# A helical minibinder on the surface of a DUF6266 family protein

## The covered surface

The target is a DUF6266 family protein from Butyricimonas, and the sequence shown may be a single domain of it. All structures and binding effects described here are computed predictions; nothing has been measured.

Target sequence: MAEIDSDFVQTLSGKIGGVSVVERYGKKFARLLPGTYHDAQSEEQLQQRGKLKAVTVLYQRMKDSPIRRIWRVAAIGLPMSGYNLFLKRNIHAFRGDGFVADYSQLHFSEGVRQQAENLNLETMSDGNFTLHWTCNPDTASSSHTDQLLIILIEEKTSFLPLYIATTVCRADENYTFRLPAGVSLPSHLYCFFSNENFYQFSNDKHFQL

The binder is a 65-residue minibinder with three helices.

Starting binder sequence: MSEERSRSLEELYPELRSEYDEIMSSGSSSSDEALEEFIDFLASFFRENPLDEDELREIMLRLLS

Backbone model:
Amino acid sequence: MAEIDSDFVQTLSGKIGGVSVVERYGKKFARLLPGTYHDAQSEEQLQQRGKLKAVTVLYQRMKDSPIRRIWRVAAIGLPMSGYNLFLKRNIHAFRGDGFVADYSQLHFSEGVRQQAENLNLETMSDGNFTLHWTCNPDTASSSHTDQLLIILIEEKTSFLPLYIATTVCRADENYTFRLPAGVSLPSHLYCFFSNENFYQFSNDKHFQL
Amino acid sequence: MSEERSRSLEELYPELRSEYDEIMSSGSSSSDEALEEFIDFLASFFRENPLDEDELREIMLRLLS
């Protein structure tokens, strides 16, 4: 089998022990060597990179939603950008292959505005869904006019989140809706409130549909 | 040169890549610890070198490609 291998012949000297001629093709060539040695650190590094990429891609897909403003506001007073805060809050929800491991650990909103009391989800007999809550008293961090905001993620398309702008306010205490056409179950909701002027936001709350 | 800070992506990328490789490729930390350390580095890095959202997307996707 002395065929083809001007490259291969030159690399054979390192076969025993798993070290070889990385210098010929740069550092990545070492991972292409035929051999049984498996570098556990390289697998860990790939998983780390996969998680970072998944969160970054998710953040970018939300560019036409208020998510960028939400996290910029959440980062006020912290020594980091909104993107960095989003990374920090969401990195552990992901697997190294880029899929979400735990949708309840994803967060799309964080802030000082009060989340609604007793926020819960009911599946209606007609296929609609109803969110229920109790309106908080008016304070510096809560108003009857605060707007309900929703992020919806379909598991089938896990990196295509939908922003649902509602006309529903905190004082309405309920919201009935139907999934958008083409969205299948299982899906996930992330529900939160903002003030009318969209400069303060609540923490979100997750529901699986 | 001296009047310019690290403002272009071509000037910033080698520094970002070098630190990524050092933190994430060293193998001395668990996966979660390395991620946390790198995210903390990014916070400082982007505070010292502000990027708009398009620039941020470009440099991060280049790094993670």
């Amino acid at each position: 089998m002395a065929e083809i291998d001007s490259d291969f012949v030159q690399t054979l000297s390192g076969k025993i022990g798993g070290v070889s001629v990385v210098e010929r093709y740069g550092k990545k060539f070492a991972r292409l060597l035929p051999g049984t040695y498996h570098d556990a650190q390289s697998e860990e590094q790939l998983q780390q990179r996969g998680k970072l990429k998944a969160v970054t891609v998710l953040y970018q897909r939300m560019k036409d939603s208020p998510i960028r403003r939400i996290w910029r506001v959440a980062a006020i007073g912290l020594p980091m950008s909104g993107y960095n805060l989003f990374l920090k809050r969401n990195i552990h929800a992901f697997r190294g292959d880029g899929f979400v491991a735990d949708y309840s650990q994803l967060h799309f909103s964080e802030g000082v505005r009060q989340q609604a009391e007793n926020l819960n989800l009911e599946t209606m007999s007609d296929g609609n869904f109803t969110l229920h809550w109790t309106c908080n008293p008016d304070t510096a961090s809560s108003s009857h006019t605060d707007q309900l905001l929703i992020i919806l993620i379909e598991e089938k398309t896990s990196f295509l989140p939908l922003y649902i702008a509602t006309t529903v306010c905190r004082a309405d205490e309920n919201y009935t809706f139907r999934l958008p056409a083409g969205v299948s179950l299982p899906s996930h909701l992330y529900c939160f409130f903002s003030n009318e002027n969209f400069y303060q936001f609540s923490n979100d709350k997750h529901f699986q549909l | 040169m001296s009047e310019e800070r690290s403002r272009s992506l071509e000037e910033l990328y080698p520094e970002l890549r070098s630190e990524y490789d050092e933190i994430m490729s060293s193998g001395s930390s668990s996966s979660d610890e390395a991620l946390e350390e790198f995210i903390d580095f990014l916070a400082s890095f982007f505070r010292e070198n502000p990027l708009d959202e398009d620039e941020l997307r470009e440099i991060m996707l280049r790094l993670l490609s």

The covered surface is mostly helical. One target stretch runs from Glu44 to Gln60, another from Gly82 to His92, and Arg68 and Arg72 lie beside them. Loops around Gly35 to Gln41 and Pro79 to Ser81 complete the site. Its chemistry is mixed: Leu52, Leu87 and Ile91 offer greasy contacts, Tyr59 and Tyr83 offer aromatic rings, and Arg49, Lys51, Lys53, Arg68, Arg72 and Lys88 supply positive charge.

In the starting model, binder helix 2 lies across much of this surface. Its Leu35 packs against target Gln48, Leu52 and Ile91, while its Ile39 reaches Leu87, Lys88 and Ile91. Binder helix 3 places Glu53 near the target's Arg68 and Arg72, and Leu56 and Met60 against Tyr83. Each mutant below is compared with the incumbent, the best design so far, which at the outset is the starting binder.

## The end of helix 1 and the contacts around Tyr83

The substitutions p.Ser25Glu and p.Ala43Met are made together. Binder Ser25, in helix 1, only grazes target Gln45, while Ala43, in helix 2, packs against target Met80 and Asn84. It is this pair that is being evaluated, and the resulting mutant is predicted to be a far looser binder of the target than the incumbent, which stays in place. Neither new side chain has a reliably modelled position, so the contacts cannot explain the drop or divide it between the two changes.

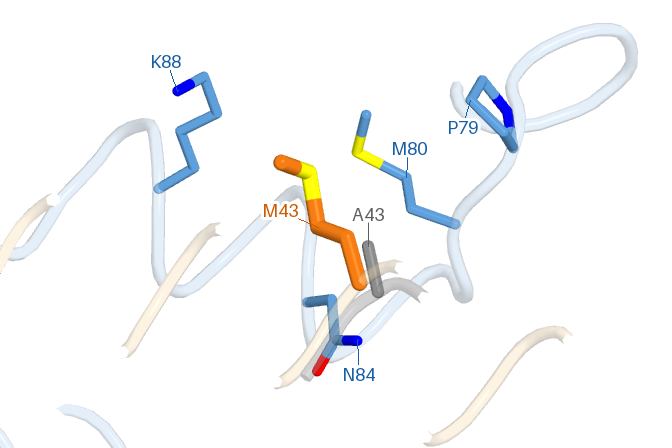
Close-up of p.Ala43Met, with the old side chain in gray, the new one in orange and target residues Pro79, Met80, Asn84 and Lys88 in blue. In every panel, a dashed line is a polar contact in that particular model; the text counts only contacts that most of the models share.

The next mutant combines p.Ser25Ala with p.Leu61Ile. Ser25 again has only its slight contact with target Gln45, and Leu61, in helix 3, lies close to target Thr56, Val57 and Gln60 without firm packing. Under this double variant, interaction with the target is predicted to be disfavoured, and the incumbent is retained. Ala25 makes slight contact with Gln41 and Gln45, Ile61 packs against Gln60, and binder Arg47 gains packing on target Pro79. These modest gains do not explain the poorer prediction.

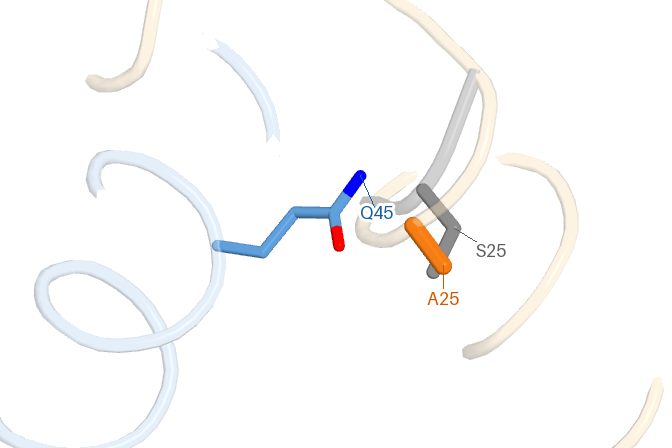
Close-up of p.Ser25Ala, with target residue Gln45.

In the following mutant, p.Asp40Gln accompanies p.Leu56Ala. Asp40, in helix 2, forms a salt bridge with target Lys88, and Leu56, in helix 3, packs against target Tyr83. Scored together, the two substitutions receive a detrimental verdict for predicted binding, and the incumbent remains. Neither Gln40 nor Ala56 keeps a steady target contact. Binder Phe46 now packs on Tyr83 and Leu61 on Thr56, but binder Arg57 comes close to the like-charged Arg68. The likely cause is the loss of a charge pair and of greasy bulk, though the mutant cannot say which matters more.

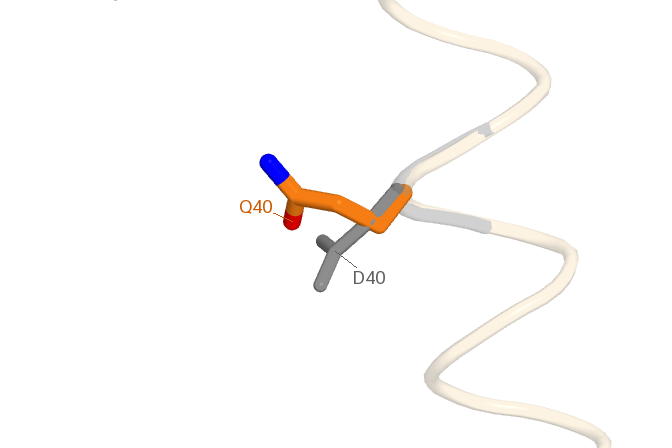
Close-up of p.Asp40Gln, with the old binder laid onto the new pose and no target residue close enough to be drawn.

## Polar contacts at His92 and Ser81

Two helix 2 positions change next, through p.Asp32Asn and p.Phe46Gln. Asp32 forms a salt bridge with target Lys51 and packs against target His92; Phe46 makes only slight contact with Tyr83 and Asn84. For this pair and binding to the target, the predicted direction is upward, so both substitutions are carried forward in a new incumbent. Asn32 hydrogen-bonds to His92 while still packing on it, and Gln46 hydrogen-bonds to target Ser81. Arg47 packs on Pro79 and Leu61 on Thr56, although Glu53 loses its salt bridge with Arg68 and Arg57 sits near that same like charge. A plausible reason is that the two polar amides suit His92 and Ser81, but their contributions are not separated.

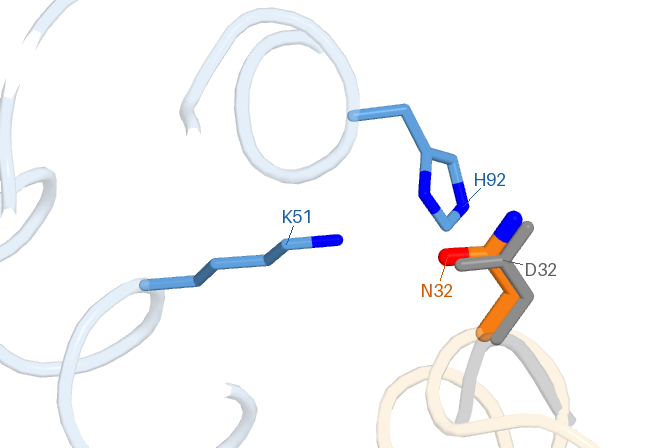
Close-up of p.Asp32Asn, with target residues Lys51 and His92.

On this new background, p.Ser25Ile is paired with p.Gln46His. Ser25 still barely meets target Gln45, whereas Gln46 holds its hydrogen bond to Ser81. A quick pass on the pair suggests that it hurts predicted binding badly, and the incumbent stands. Ile25 packs on Gln45 and bonds to it through its backbone, and Leu64 gains a backbone hydrogen bond to Arg49. His46, however, only brushes Ser81 and Asn84. Also lost are the backbone hydrogen bonds from Met24 to Gln45 and from Ile39 to Asn84, and Asn32's bond to His92. The fall may reflect this wider loss of polar contacts, whichever substitution causes it.

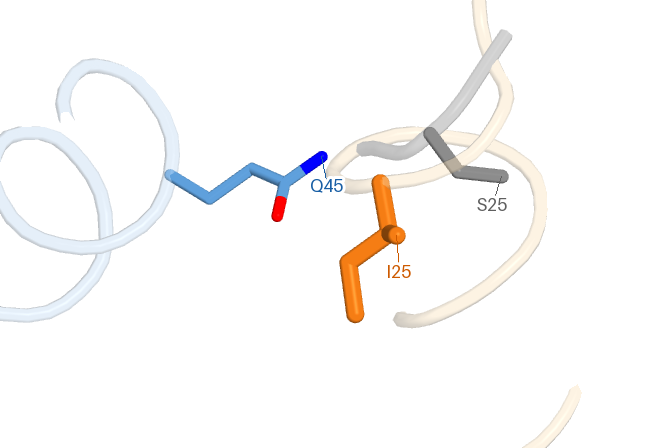
Close-up of p.Ser25Ile, with target residue Gln45.

The substitutions p.Glu36Gln and p.Leu61Val come next. Glu36, in helix 2, hydrogen-bonds to target His92, and Leu61 packs on target Thr56. It is this combination that is being evaluated, and the mutant is predicted to bind far more loosely than the incumbent, which is kept. Gln36 retains the bond to His92 and packs on it too, while Val61 has no steady contact. Tyr20 gains packing on target Leu52 and Asn32 a hydrogen bond to Lys51, but Leu64 no longer packs on Lys53. The contacts do not account for so large a drop; removing the negative charge at position 36 is one possible factor.

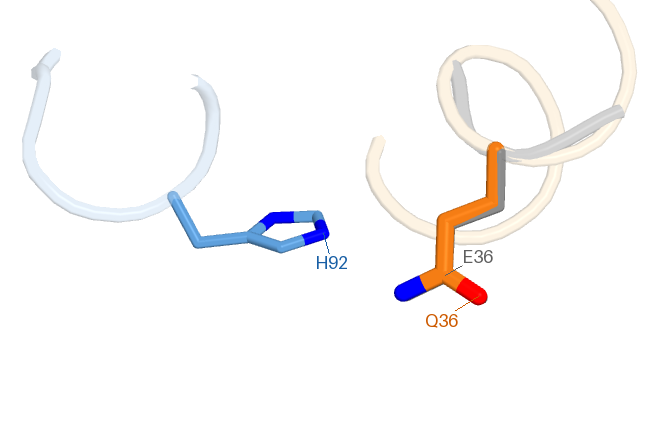
Close-up of p.Glu36Gln, with the old binder laid onto the new pose and target residue His92.

Two neighbours on helix 2 then change, by p.Ser31Thr and p.Asn32Thr. Ser31 packs on target Gln48, and Asn32 both packs on and hydrogen-bonds to His92. Under this variant, interaction with the target is predicted to be essentially unaffected, and the incumbent keeps Ser31 and Asn32. Thr31 packs on Gln48 and Lys51, Thr32 packs on His92 without the hydrogen bond, and Tyr20 gains packing on Leu52. The extra packing may offset the lost polar contact.

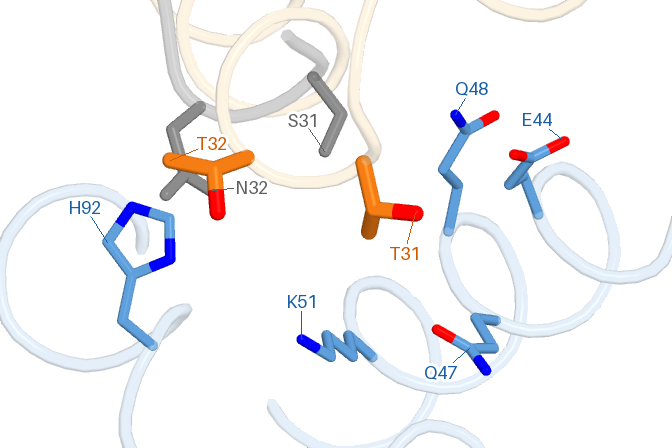
Close-up of p.Ser31Thr and p.Asn32Thr, with target residues Glu44, Gln47, Gln48, Lys51 and His92.

## The centre of helix 2 and the charges facing helix 3

The next mutant carries p.Ala34Gln and p.Glu36Asp. Ala34 lies near target Gln48 with little real contact, while Glu36 hydrogen-bonds to His92. Scored as a pair, the substitutions earn a beneficial verdict for predicted binding, and both pass into the new incumbent. Gln34 hydrogen-bonds to Gln48, and Asp36 keeps the bond to His92 while adding packing. Leu64 gains packing on Arg49, although Met24 loses its backbone bond to Gln45 and Ser31 its packing on Gln48. The polar match between Gln34 and Gln48 may help, but the pair does not isolate it from the shorter acid.

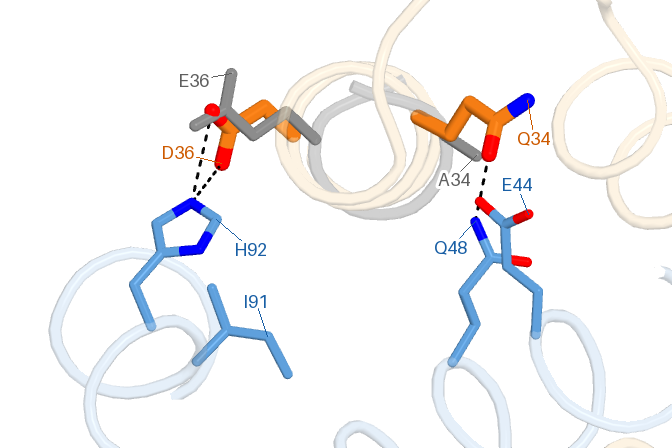
Close-up of p.Glu36Asp and p.Ala34Gln, with target residues Glu44, Gln48, Ile91 and His92.

On helix 3, p.Glu53Met is joined by p.Leu64Tyr. Glu53 hydrogen-bonds to target Tyr59 and forms a salt bridge with Arg68; Leu64 packs on Arg49, Leu52 and Lys53. For the pair and binding to the target, the predicted direction is sharply downward, and the incumbent is unchanged. Met53 packs on Tyr59, Gln60, Arg68 and Tyr83 and makes a backbone hydrogen bond to Gln60, while Tyr64 packs on Arg49, Gly50 and Lys53 but not Leu52. Elsewhere, Leu35 loses its packing on Ile91. Methionine's added contact probably cannot replace a negative charge beside Arg68, though Tyr64 may share the blame.

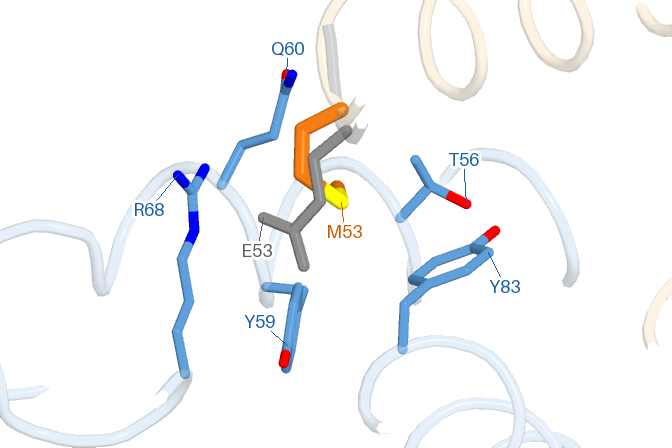
Close-up of p.Glu53Met, with the old binder laid onto the new pose and target residues Thr56, Tyr59, Gln60, Arg68 and Tyr83.

Helix 2 changes again with p.Leu35Glu and p.Asp36Asn. Leu35 packs on target Gln48, Leu52 and Ile91, and Asp36 packs on and hydrogen-bonds to His92. A quick pass on this pair suggests severe harm to predicted binding, so the incumbent is kept. Glu35 gains a salt bridge with Lys51 and a hydrogen bond to His92 and still packs on Ile91, but Asn36 hardly meets His92. A charged side chain is probably a poor substitute for leucine beside Leu52 and Ile91, although the change at Asp36 may also contribute.

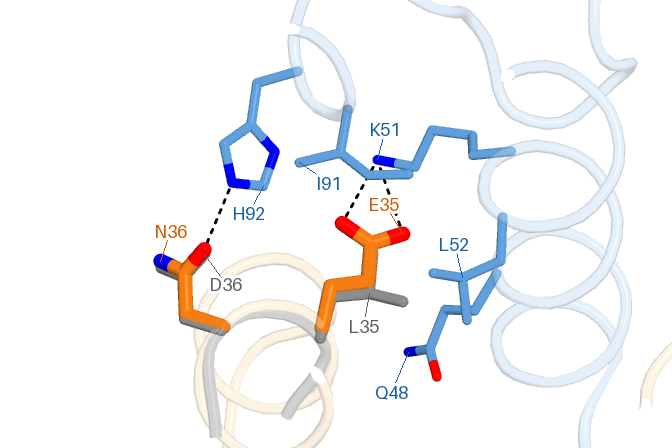
Close-up of p.Leu35Glu and p.Asp36Asn, with target residues Gln48, Lys51, Leu52, Ile91 and His92.

## Tyr59, Gln60 and the outer contacts

The pair p.Asp21Tyr and p.Arg57Ile touches helices 1 and 3. Asp21 has no steady target contact; Arg57 packs on target Gln60 but sits near the like-charged Arg68. It is this pair that is being evaluated, and the resulting mutant is predicted to be a tighter binder of the target than the incumbent, so it takes over that role. Tyr21 makes slight contact with target His38, Gln41 and Arg49, while Ile57 packs on Tyr59, Gln60 and Tyr83. Ser31 regains contact with Gln48, and Glu53 packs on Tyr59. Replacing a like charge with a greasy side chain beside two aromatic rings is a likely benefit, but Tyr21's share is unknown.

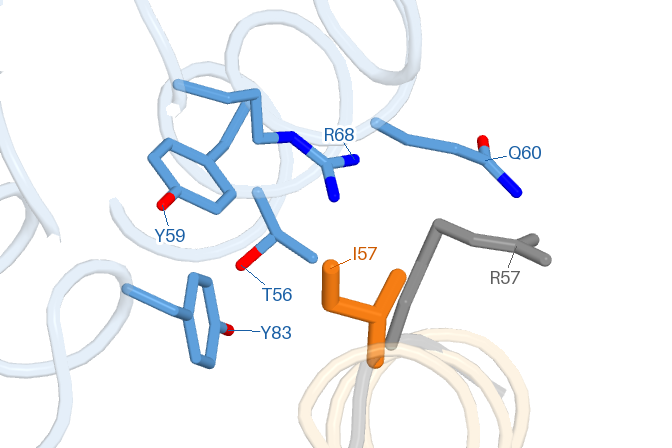
Close-up of p.Arg57Ile, with the old binder laid onto the new pose and target residues Thr56, Tyr59, Gln60, Arg68 and Tyr83.

Next, p.Met1Ser is combined with p.Leu61Glu. Met1, in the leading loop, has no steady target contact, and Leu61 packs on Thr56. Under this variant, interaction with the target is predicted to be about the same, and the incumbent keeps both original residues. Ser1 remains without contact, while Glu61 hydrogen-bonds to Gln60. Glu53 loses its salt bridge with Arg68, and Leu64 its packing on Arg49. Why these losses carry no visible cost is unclear from the contacts.

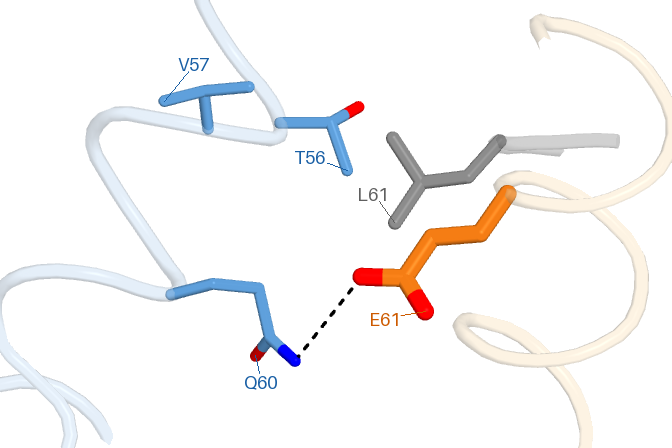
Close-up of p.Leu61Glu in the mutant with p.Met1Ser, with target residues Thr56, Val57 and Gln60.

The substitutions p.Tyr20Gln and p.Ile39Phe follow. Tyr20, in helix 1, packs on target Leu52; Ile39 packs on Leu87, Lys88 and Ile91 and makes a backbone hydrogen bond to Asn84. Scored together, they receive a detrimental verdict for predicted binding, and the incumbent remains. Gln20 hydrogen-bonds to Arg49, and Phe39 adds packing on Leu52 but loses the bond to Asn84. Asp36's bond to His92, Asp40's salt bridge with Lys88 and Glu53's bond to the backbone of Tyr83 also disappear. The larger phenylalanine may disturb its neighbours, though Gln20 could contribute.

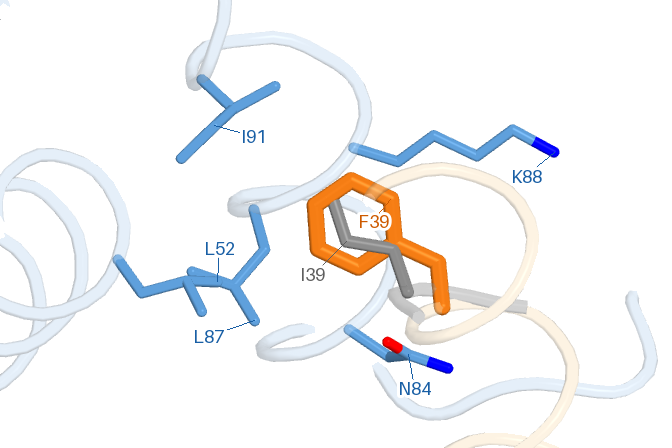
Close-up of p.Ile39Phe, with target residues Leu52, Asn84, Leu87, Lys88 and Ile91.

Here p.Ser26Asp accompanies p.Leu61Glu. Ser26, in the loop after helix 1, has no steady target contact, and Leu61 again packs on Thr56. For this pair and binding to the target, there is no clear predicted direction, and the incumbent is retained. Asp26 also stays out of contact, Glu61 hydrogen-bonds to Gln60, and Leu64 loses its packing on Arg49. The polar contact may compensate for the lost packing.

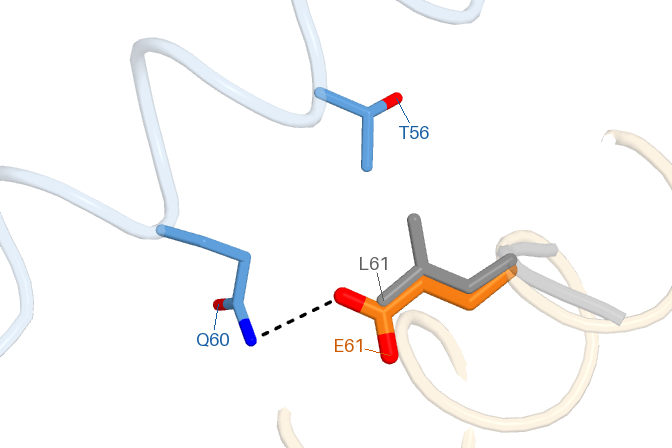
Close-up of p.Leu61Glu in the mutant with p.Ser26Asp, with the old binder laid onto the new pose and target residues Thr56 and Gln60.

Finally, p.Ser2Pro is tested with p.Leu61Glu. Ser2, in the leading loop, has no steady target contact, while Leu61 packs on Thr56. A quick pass finds the pair neutral for predicted binding, and the incumbent stays. Pro2 makes no steady contact, and Glu61 now only skims Thr56 and Gln60. Glu53 loses its salt bridge with Arg72, and Leu64 its packing on Arg49. The contacts do not explain the neutrality, since no firm bond from Glu61 replaces what is lost.

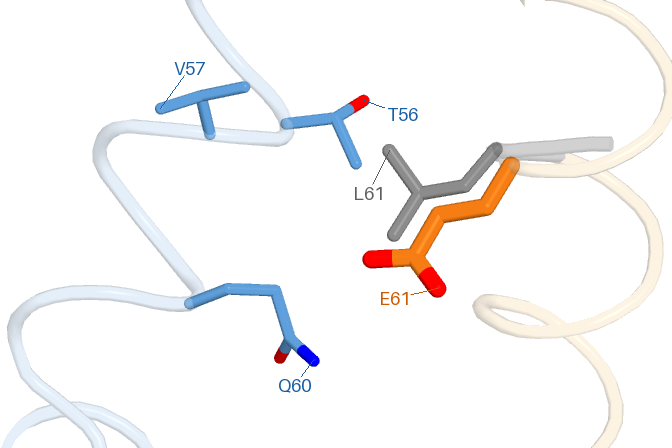
Close-up of p.Leu61Glu in the mutant with p.Ser2Pro, with target residues Thr56, Val57 and Gln60.

The best design overall is therefore the mutant that introduced Tyr21 and Ile57, which also carries Asn32, Gln34, Asp36 and Gln46. It is predicted to bind far better than the starting binder.

Final binder sequence: MSEERSRSLEELYPELRSEYYEIMSSGSSSSNEQLDEFIDFLASFQRENPLDEDELIEIMLRLLS

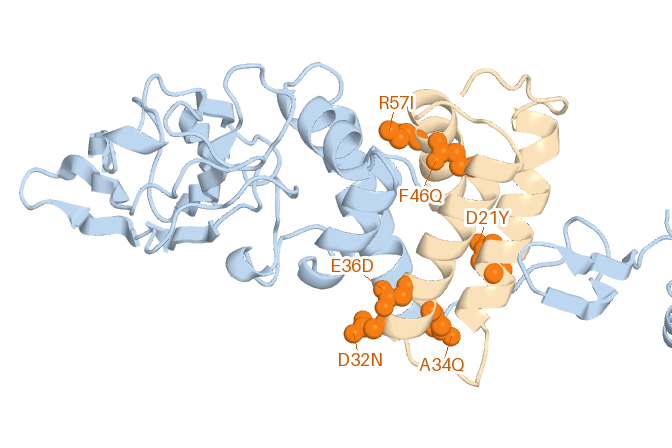
The whole final complex, with the target in pale blue, the binder in pale orange and the side chains that differ from the start as orange spheres.

## What this target wants from a binder

The predictions favor a greasy core on helix 2, with Leu35 against target Leu52 and Ile91 and Ile39 against Leu87, Lys88 and Ile91. A charge at position 35 or a bulkier ring at 39 appears only in weaker mutants. Around this core, they favor acids facing target bases: Asp40 at Lys88, and Glu53 at Arg68 and Arg72.

Near His92, a short acid at position 36 looks best; both amide replacements there accompany large predicted losses. Position 32 is more forgiving, accepting asparagine or, alongside Thr31, threonine. Glutamine at 34 and 46 suits target Gln48 and Ser81. On helix 3, Leu56 and Ile57 supply greasy contact for Tyr83, and Ile57 also avoids placing a positive charge near Arg68.

Ser25 and Ala43 are best left alone, since every replacement tried there belongs to a weaker mutant. Position 61 tolerates leucine or glutamate in the final background. Because substitutions always arrive in pairs, these single-position lessons remain provisional. The broader caution is that added contacts alone do not predict a gain: charge and size must also suit the target residues nearby.